# Design review: a nanobody against a putative acyl-CoA thioester hydrolase

The starting design is a 117-residue nanobody (VHH), modelled against a face of a bacterial putative acyl-CoA thioester hydrolase made up of strands, a helix and loops. None of these binders has been made or assayed, so all structures and binding effects are predictions.

Target: MKPKTRTVHLVRPPDCNHYGNLYGGTAMAWMDEAAFVAATRYARCKVVTVHTDAIDFHHPVPQGSIVELVAWVTSVGRSSMRLEVEMWVEPIDKEERILACRAGFVMVALGEDGRPKTIRDQDALA

Starting design: QVQLQESGGGLVQAGGSLRLSCAASGSVSSDFIFGWYRQAPGKQRELVAVIGRRATYYADSVKGRFTISRDNAKNTVYLQMDSLRPEDTAVYYCNALHLGDDWEDYWGQGTQVTVSS

Co-folded model of the target and the binder:
Amino acid sequence: MKPKTRTVHLVRPPDCNHYGNLYGGTAMAWMDEAAFVAATRYARCKVVTVHTDAIDFHHPVPQGSIVELVAWVTSVGRSSMRLEVEMWVEPIDKEERILACRAGFVMVALGEDGRPKTIRDQDALA
Amino acid sequence: QVQLQESGGGLVQAGGSLRLSCAASGSVSSDFIFGWYRQAPGKQRELVAVIGRRATYYADSVKGRFTISRDNAKNTVYLQMDSLRPEDTAVYYCNALHLGDDWEDYWGQGTQVTVSS
Repeated sequence: MKPKTRTVHLVRPPDCNHYGNLYGGTAMAWMDEAAFVAATRYARCKVVTVHTDAIDFHHPVPQGSIVELVAWVTSVGRSSMRLEVEMWVEPIDKEERILACRAGFVMVALGEDGRPKTIRDQDALA
Repeated sequence: QVQLQESGGGLVQAGGSLRLSCAASGSVSSDFIFGWYRQAPGKQRELVAVIGRRATYYADSVKGRFTISRDNAKNTVYLQMDSLRPEDTAVYYCNALHLGDDWEDYWGQGTQVTVSS
């Protein structure tokens, strides 16, 4: 079993709307990045995102927060991988972690010819 | 169904630039993987560049000179070709690939790019 991928961001003023909360589009970009890294580590080849679930934020993400994205592969098809990504928020002024959202992603492995390729999975052989 | 129409090809001197466009019509979405491929006379069709929702990948022969991009609002994929060389001469084909139950694979008719010495 491969360890979960973790990426960390500080929420800075350019990342936020006028109310001081992280833009949804920026959050999606960070989650896609985490999914990309997790899928790359799993397949060890070129990967592309072909689907992202709608994201519903359960908690606003204010400026200054520490954000941790946690991503892992949940299932594997012939050339595709389904992943989950969780966004955890740590407010600047509290020692707590709050799950702000979770979303599913589908990534596809590509060969050197730019075409889908079969994913080799050591766990599938076990 | 999906139809692809390439445009922007032509004759250009070595060192010049061209921008290819691929207009996609029909049942397209951001889920599609698009690519540019090329075929020179007497050679097999080869990858130039591929673009998913965000990630891009390039053949080694064009890295740093060509840029693939997409405009989902217009359902159009572009290939900006800079620092062109005679060996870039080929018919350039747009490709759209979609994962349904099986892979769905669509090709345009191609646009000629000729780079003179």

Numbering is sequential along each chain and follows no antibody scheme. From CDR1, Asp31 rests on target Val50, and Ile33 on target Val48 and Val50. In CDR2, Arg53 hydrogen-bonds to target Thr52, Arg54 forms a salt bridge with target Asp32, and Tyr57 lies along the target's Lys46 to Val48.

CDR3 meets the target's Arg115 and Pro116 through Asn95, Leu97, Trp103 and Asp105, while framework Tyr37 and Leu47 sit against the same loop near Asp113. Each mutant is built on, and compared with, the baseline: the best design so far.

## R54F

R54F in CDR2 is expected to hurt binding badly, and the baseline stands. Arg54 packs against Ala29 and Asp32 on the target's helix and pairs with the aspartate's charge. Phe54 touches target Asp32, Thr49 and Thr52 but cannot form a salt bridge. Elsewhere, binder Val50 loses target Leu110, and Leu97 loses target Arg115. One plausible cost is that, in this setting, the ring covers a carboxylate without supplying a polar partner.

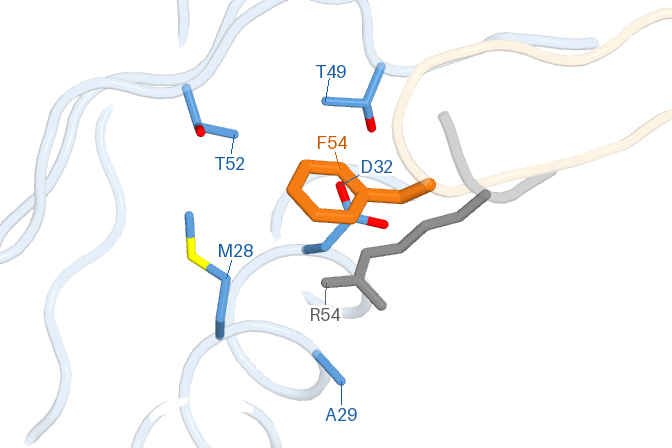
R54F beside target Met28, Asp32 and Thr49, with the old side chain gray, the new one orange and target residues blue. These views use one predicted model apiece and draw its polar contacts as dashes; the description keeps to bonds found in a majority of the models.

## R53S

Shortening the neighbouring arginine with R53S is expected to hurt, so it is dropped. Arg53 packs on target Thr49 and hydrogen-bonds to Thr52, whereas Ser53 bonds to the backbone of Thr49. Binder Tyr57 and Leu97 also lose contact with target Leu110 and Arg115, respectively. The new backbone bonding apparently does not repay the loss of arginine's reach.

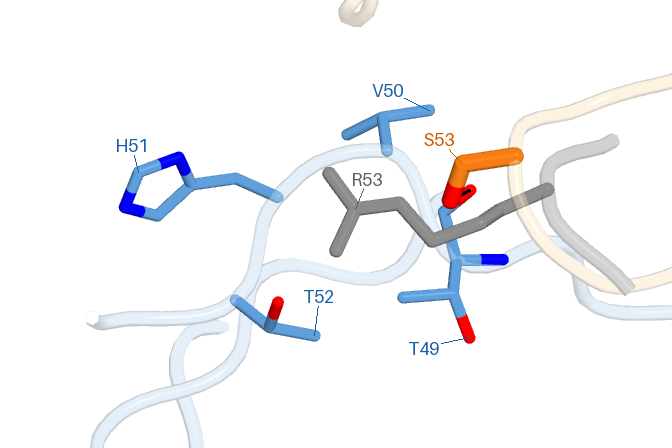
R53S with target residues Thr49 to Thr52.

## D31N/I33Y/G52S

D31N/I33Y/G52S is expected to hurt severely and is set aside. In the baseline, these CDR1 and CDR2 positions face the target's Val48 and Val50, with Gly52 only grazing Val48. The mutant has no reliably modelled binding mode. Extra bulk at binder positions 33 and 52 may crowd the strand, but no single substitution can be blamed.

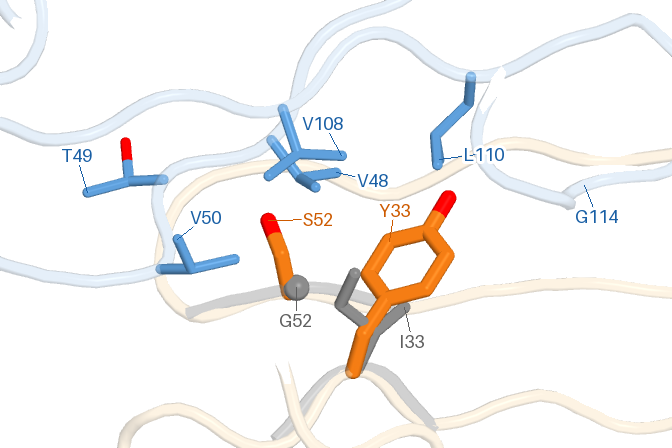
I33Y and G52S laid onto the baseline's pose, near target Val48, Thr49 and Val50.

## L99Y

In CDR3, L99Y is expected to help, and this mutant becomes the baseline. Leu99 has no consistent contact with the target, while Tyr99 packs on its Val50, Ser80, Val106 and Val108. The broad ring probably covers a valine-rich patch that leucine cannot fill, outweighing the lost contact between binder Leu97 and target Arg115.

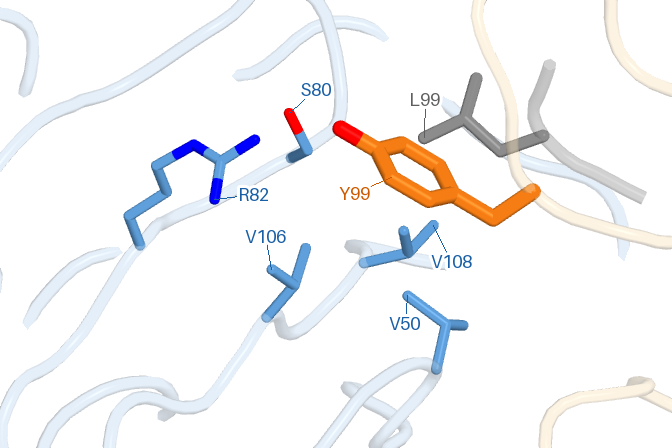
L99Y with target Val50, Ser80, Val106 and Val108.

## G52A/R54F/A55Q

The CDR2 combination G52A/R54F/A55Q is expected to help, and all three substitutions join Tyr99 in the baseline. Ala52 packs on target Val48, which glycine only brushed. Phe54 gives up the salt bridge and lies against target Met28, Asp32 and Thr49. Gln55 keeps alanine's contact with target Phe36, adds Val48, and hydrogen-bonds to Asp32 and to both the side chain and backbone of Thr49. Binder Val50 and Arg53 lose some packing.

R54F alone was strongly unfavorable, so context matters. Glutamine may take over as the polar partner of target Asp32, freeing the ring to pack on Met28. That is an inference, since the substitutions arrive together and Tyr99 is now present too.

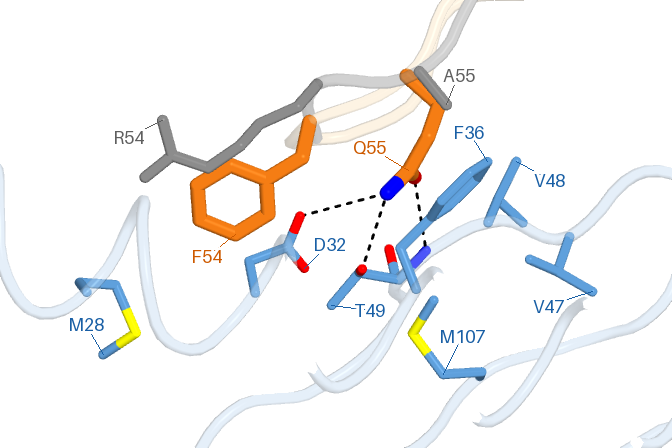
A55Q and R54F among target Met28, Asp32, Phe36 and Thr49.

## L97T

L97T is expected to hurt, and leucine stays. This CDR3 residue packs on target Pro116, whereas threonine merely skims Arg115. Binder Tyr99 gains a hydrogen bond to target Ser80, but that seems not to make up for removing a nonpolar side chain from the proline ring.

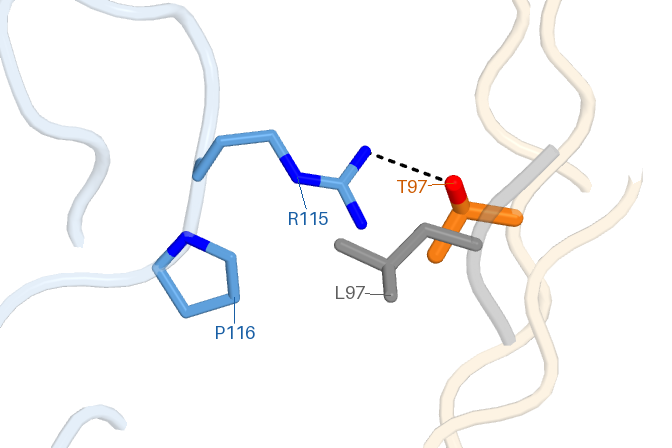
L97T next to target Arg115 and Pro116.

## F54R/Y57N/Y99R

A large loss is expected from F54R/Y57N/Y99R, which is not kept. Arg54 restores the salt bridge with target Asp32 but leaves Met28 and Thr49. Asn57 retains only target Lys46, and Arg99 trades packing on the target's valines for a hydrogen bond to Ser80. Binder Arg53 and Trp103 also gain hydrogen bonds. Together, the new polar interactions appear to be a poor exchange for the aromatic rings.

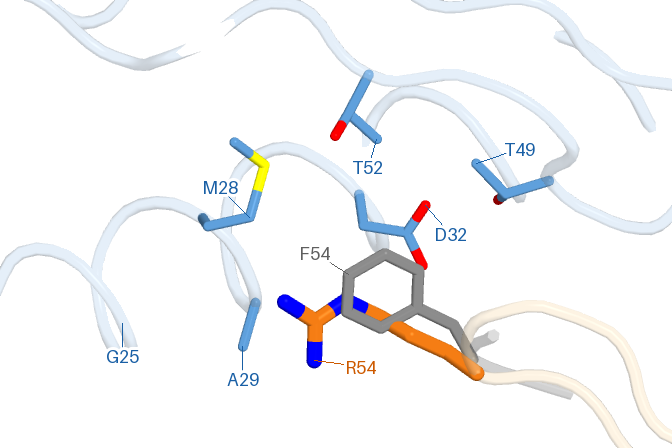
F54R near target Met28, Ala29, Asp32 and Thr49.

## L97Y/Y99F/W103F

L97Y/Y99F/W103F is expected to make little difference, and the baseline is unchanged. Tyr97 keeps target Pro116, adds Arg115 and hydrogen-bonds to the backbone of Gly114. Phe99 still covers target Val50 and Ser80, with Val108 and Pro116 replacing Val106. The smaller Phe103 holds target Pro116 but releases Val108. These CDR3 rings seem able to share the surface in more than one way, although gains and losses may be cancelling.

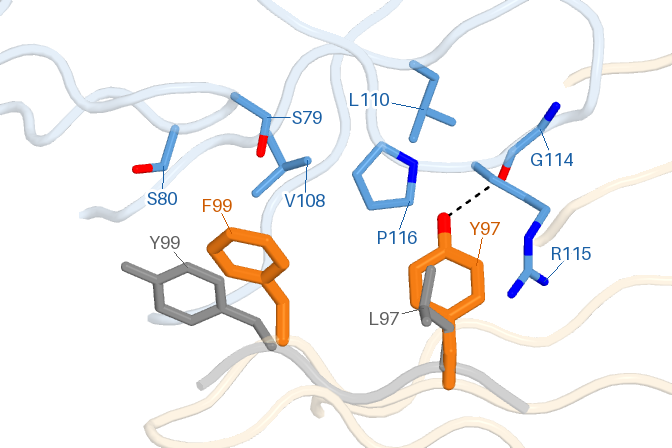
Y99F and L97Y with target Ser80, Val108, Gly114, Arg115 and Pro116.

## F54G/Q55A/Y99L

F54G/Q55A/Y99L is expected to hurt greatly and is discarded. Gly54 abandons target Met28 and Thr49, Ala55 cannot hydrogen-bond to target Asp32 and Thr49 as glutamine does, and Leu99 scarcely reaches the target's valines. All three positions are left with glancing contacts. The loss likely reflects a thinner interface in both CDR2 and CDR3, though the shares cannot be separated.

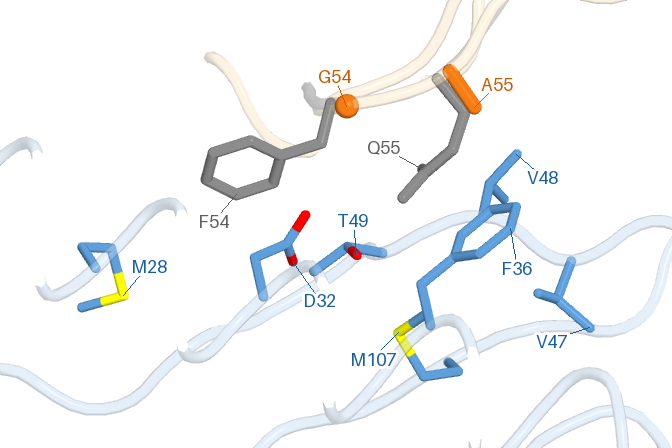
Q55A and F54G near target Met28, Asp32, Phe36 and Thr49.

## Y57N

Taken alone, Y57N is expected to hurt, so tyrosine remains. Tyr57 packs along target Lys46, Val47 and Val48 and hydrogen-bonds to the backbone of Val47. Asn57 touches only the lysine. Although asparagine can form hydrogen bonds, it is probably too short to reach that backbone or cover the valines.

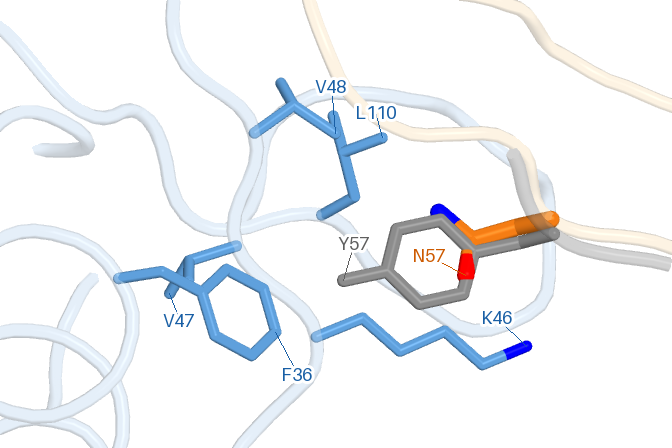
Y57N alongside target Lys46, Val47 and Val48.

## I33L

The expected effect of I33L in CDR1 is about neutral, and isoleucine is retained. Leucine keeps target Val48 and exchanges Val50 for Leu110, while binder Tyr57 loses its packing on target Val47. This nonpolar patch appears to accept either branching pattern in a side chain of this size.

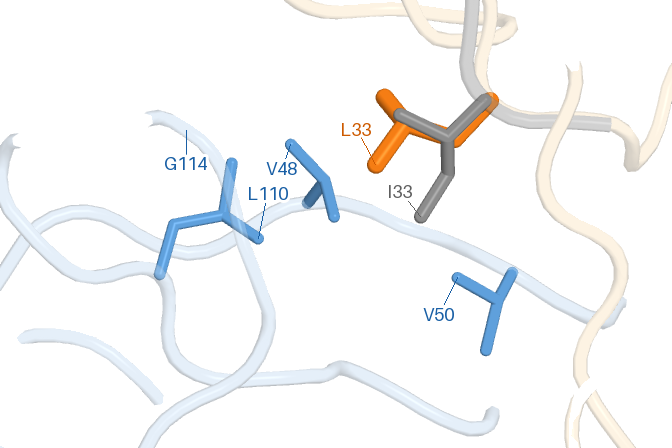
I33L with target Val48, Val50 and Leu110.

## D31F/F54W/Y99L

With D31F/F54W/Y99L, binding is expected to suffer heavily, and the baseline holds. Phe31 makes only faint contact with target Val50 and His51. Trp54 keeps phenylalanine's partners and adds target Thr52, while Leu99 touches target Val50, Val108 and Pro116 but leaves Ser80 and Val106.

Binder Ile33 also shifts from the target's Val48 and Val50 to Leu110, and Asn95 loses its hydrogen bond to target Arg115. Undoing the favorable L99Y probably contributes, and the larger rings may disturb how the binder sits.

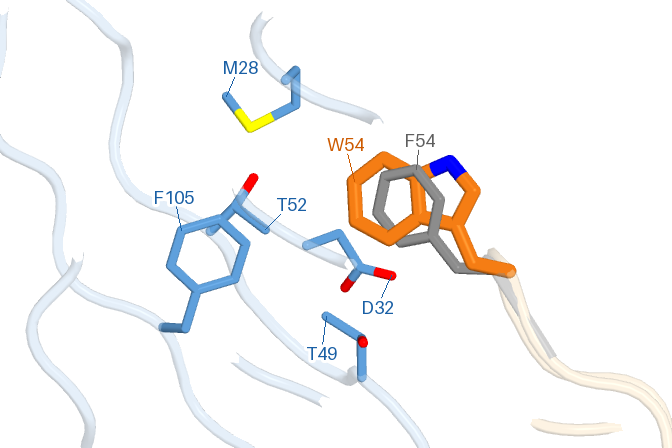
F54W near target Met28, Asp32, Thr49 and Thr52.

## A52P

A52P is expected to hurt sharply and is not adopted. Proline packs on target Val48 just as alanine does. Binder Asp31 moves from target Val50 to a hydrogen bond with His51, and Tyr57 loses its packing on target Val47. These shifts hardly explain so large a penalty. Proline's constrained backbone may distort CDR2.

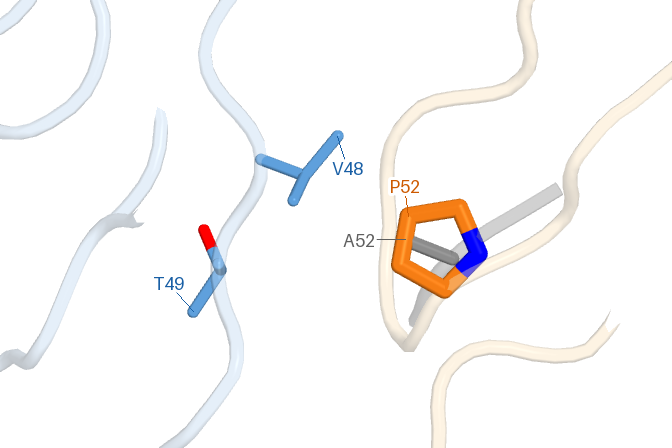
A52P beside target Val48 and Thr49.

## A52Y

At the same position, A52Y is expected to hurt severely, and alanine stays. The methyl group fits against target Val48, but with tyrosine no dependable placement of the binder emerges. The likeliest reading is that there is too little room for a ring between CDR2 and the target's strand.

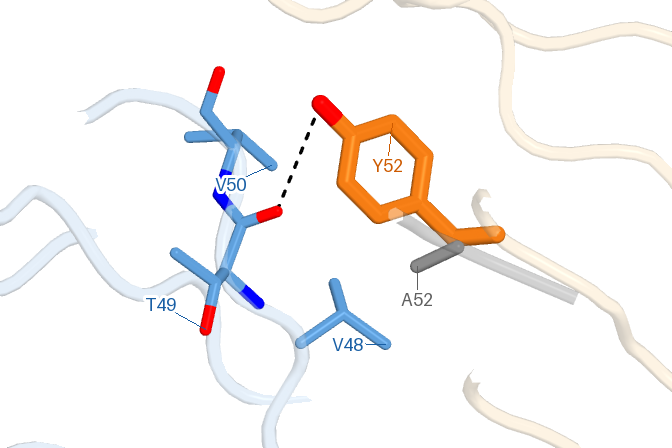
A52Y with target Val48, Thr49 and Val50.

## A52E/Q55S/L97E

A52E/Q55S/L97E is expected to do major harm and is dropped. The model cannot settle on a complex, so the new contacts are unknown. On the baseline's geometry, the glutamates would put charge against target Val48 and Pro116, and serine would probably fall short of target Asp32 and Thr49. Any of these could contribute.

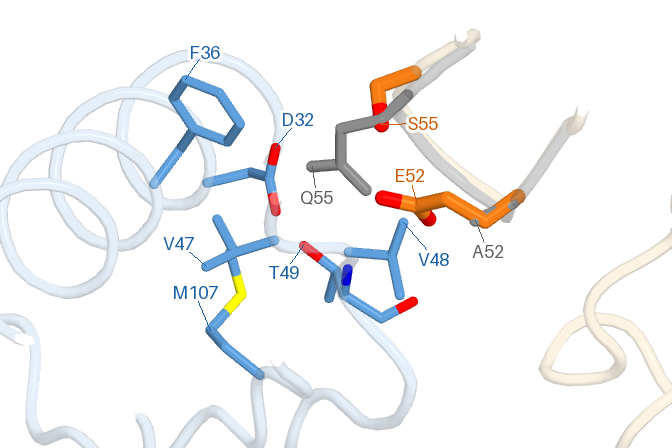
Q55S and A52E laid onto the baseline's pose, near target Asp32, Phe36, Val48 and Thr49.

## Y57E/W103F/D105E

Y57E/W103F/D105E is expected to hurt and is not carried forward. Glu57 forms a salt bridge with target Lys46 but gives up Val47 and Val48, including the backbone hydrogen bond. Phe103 loses target Val108. Glu105 preserves the salt bridge with target Arg115, though binder Asn95 no longer bonds to that arginine. The result resembles Y57N, suggesting that a charge pair does not replace the ring, but the other substitutions may share the cost.

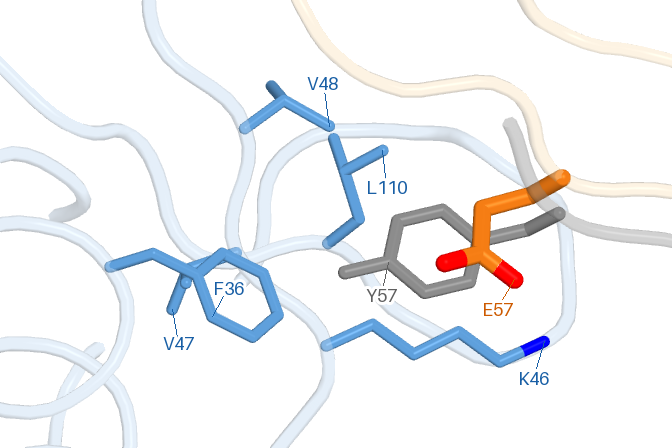
Y57E alongside target Lys46, Val47 and Val48.

## The final design

The best design overall is G52A/R54F/A55Q/L99Y. It is predicted to bind far better than the starting design, and its interface is modelled with confidence.

Final design: QVQLQESGGGLVQAGGSLRLSCAASGSVSSDFIFGWYRQAPGKQRELVAVIARFQTYYADSVKGRFTISRDNAKNTVYLQMDSLRPEDTAVYYCNALHYGDDWEDYWGQGTQVTVSS

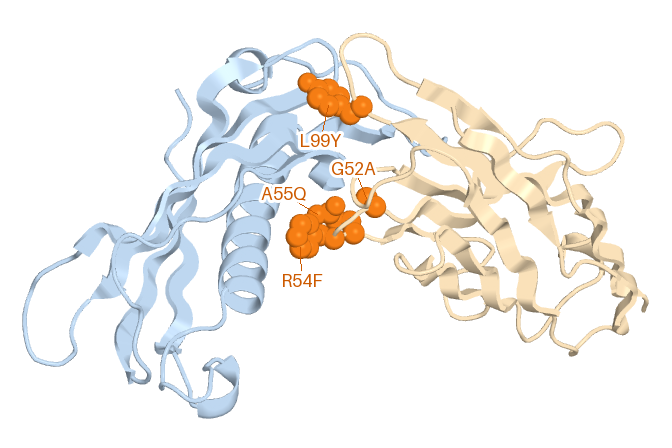
The final complex, with the target pale blue, the binder pale orange and the side chains that differ from the start as orange spheres.

## What this target wants from a binder

The predictions favor nonpolar coverage of the target's valine-rich strands. An aromatic at binder position 99 covers target Val50 and Val106, and tyrosine there is the only gain traced to a single substitution. Tyr57 is preferred along target Lys46 to Val48, where it both packs and bonds to the backbone. Isoleucine or leucine suits position 33.

In CDR2, the models favor a very small residue at position 52, against target Val48, and arginine over serine at 53. Target Asp32 appears to need a polar partner: Arg54 at the start, or Gln55 in the better arrangement with Ala52 and Phe54.

At the target's Arg115 and Pro116, the favored design offers Asn95 and Asp105 to the arginine and large nonpolar side chains at 97 and 103 to the proline. Framework Tyr37 and Leu47 support the same loop, though neither was varied.

The predictions argue against proline or bulk at 52, Phe54 without its accompanying substitutions, threonine at 97, and trading well-packed rings for polar or charged side chains, even when a new salt bridge forms.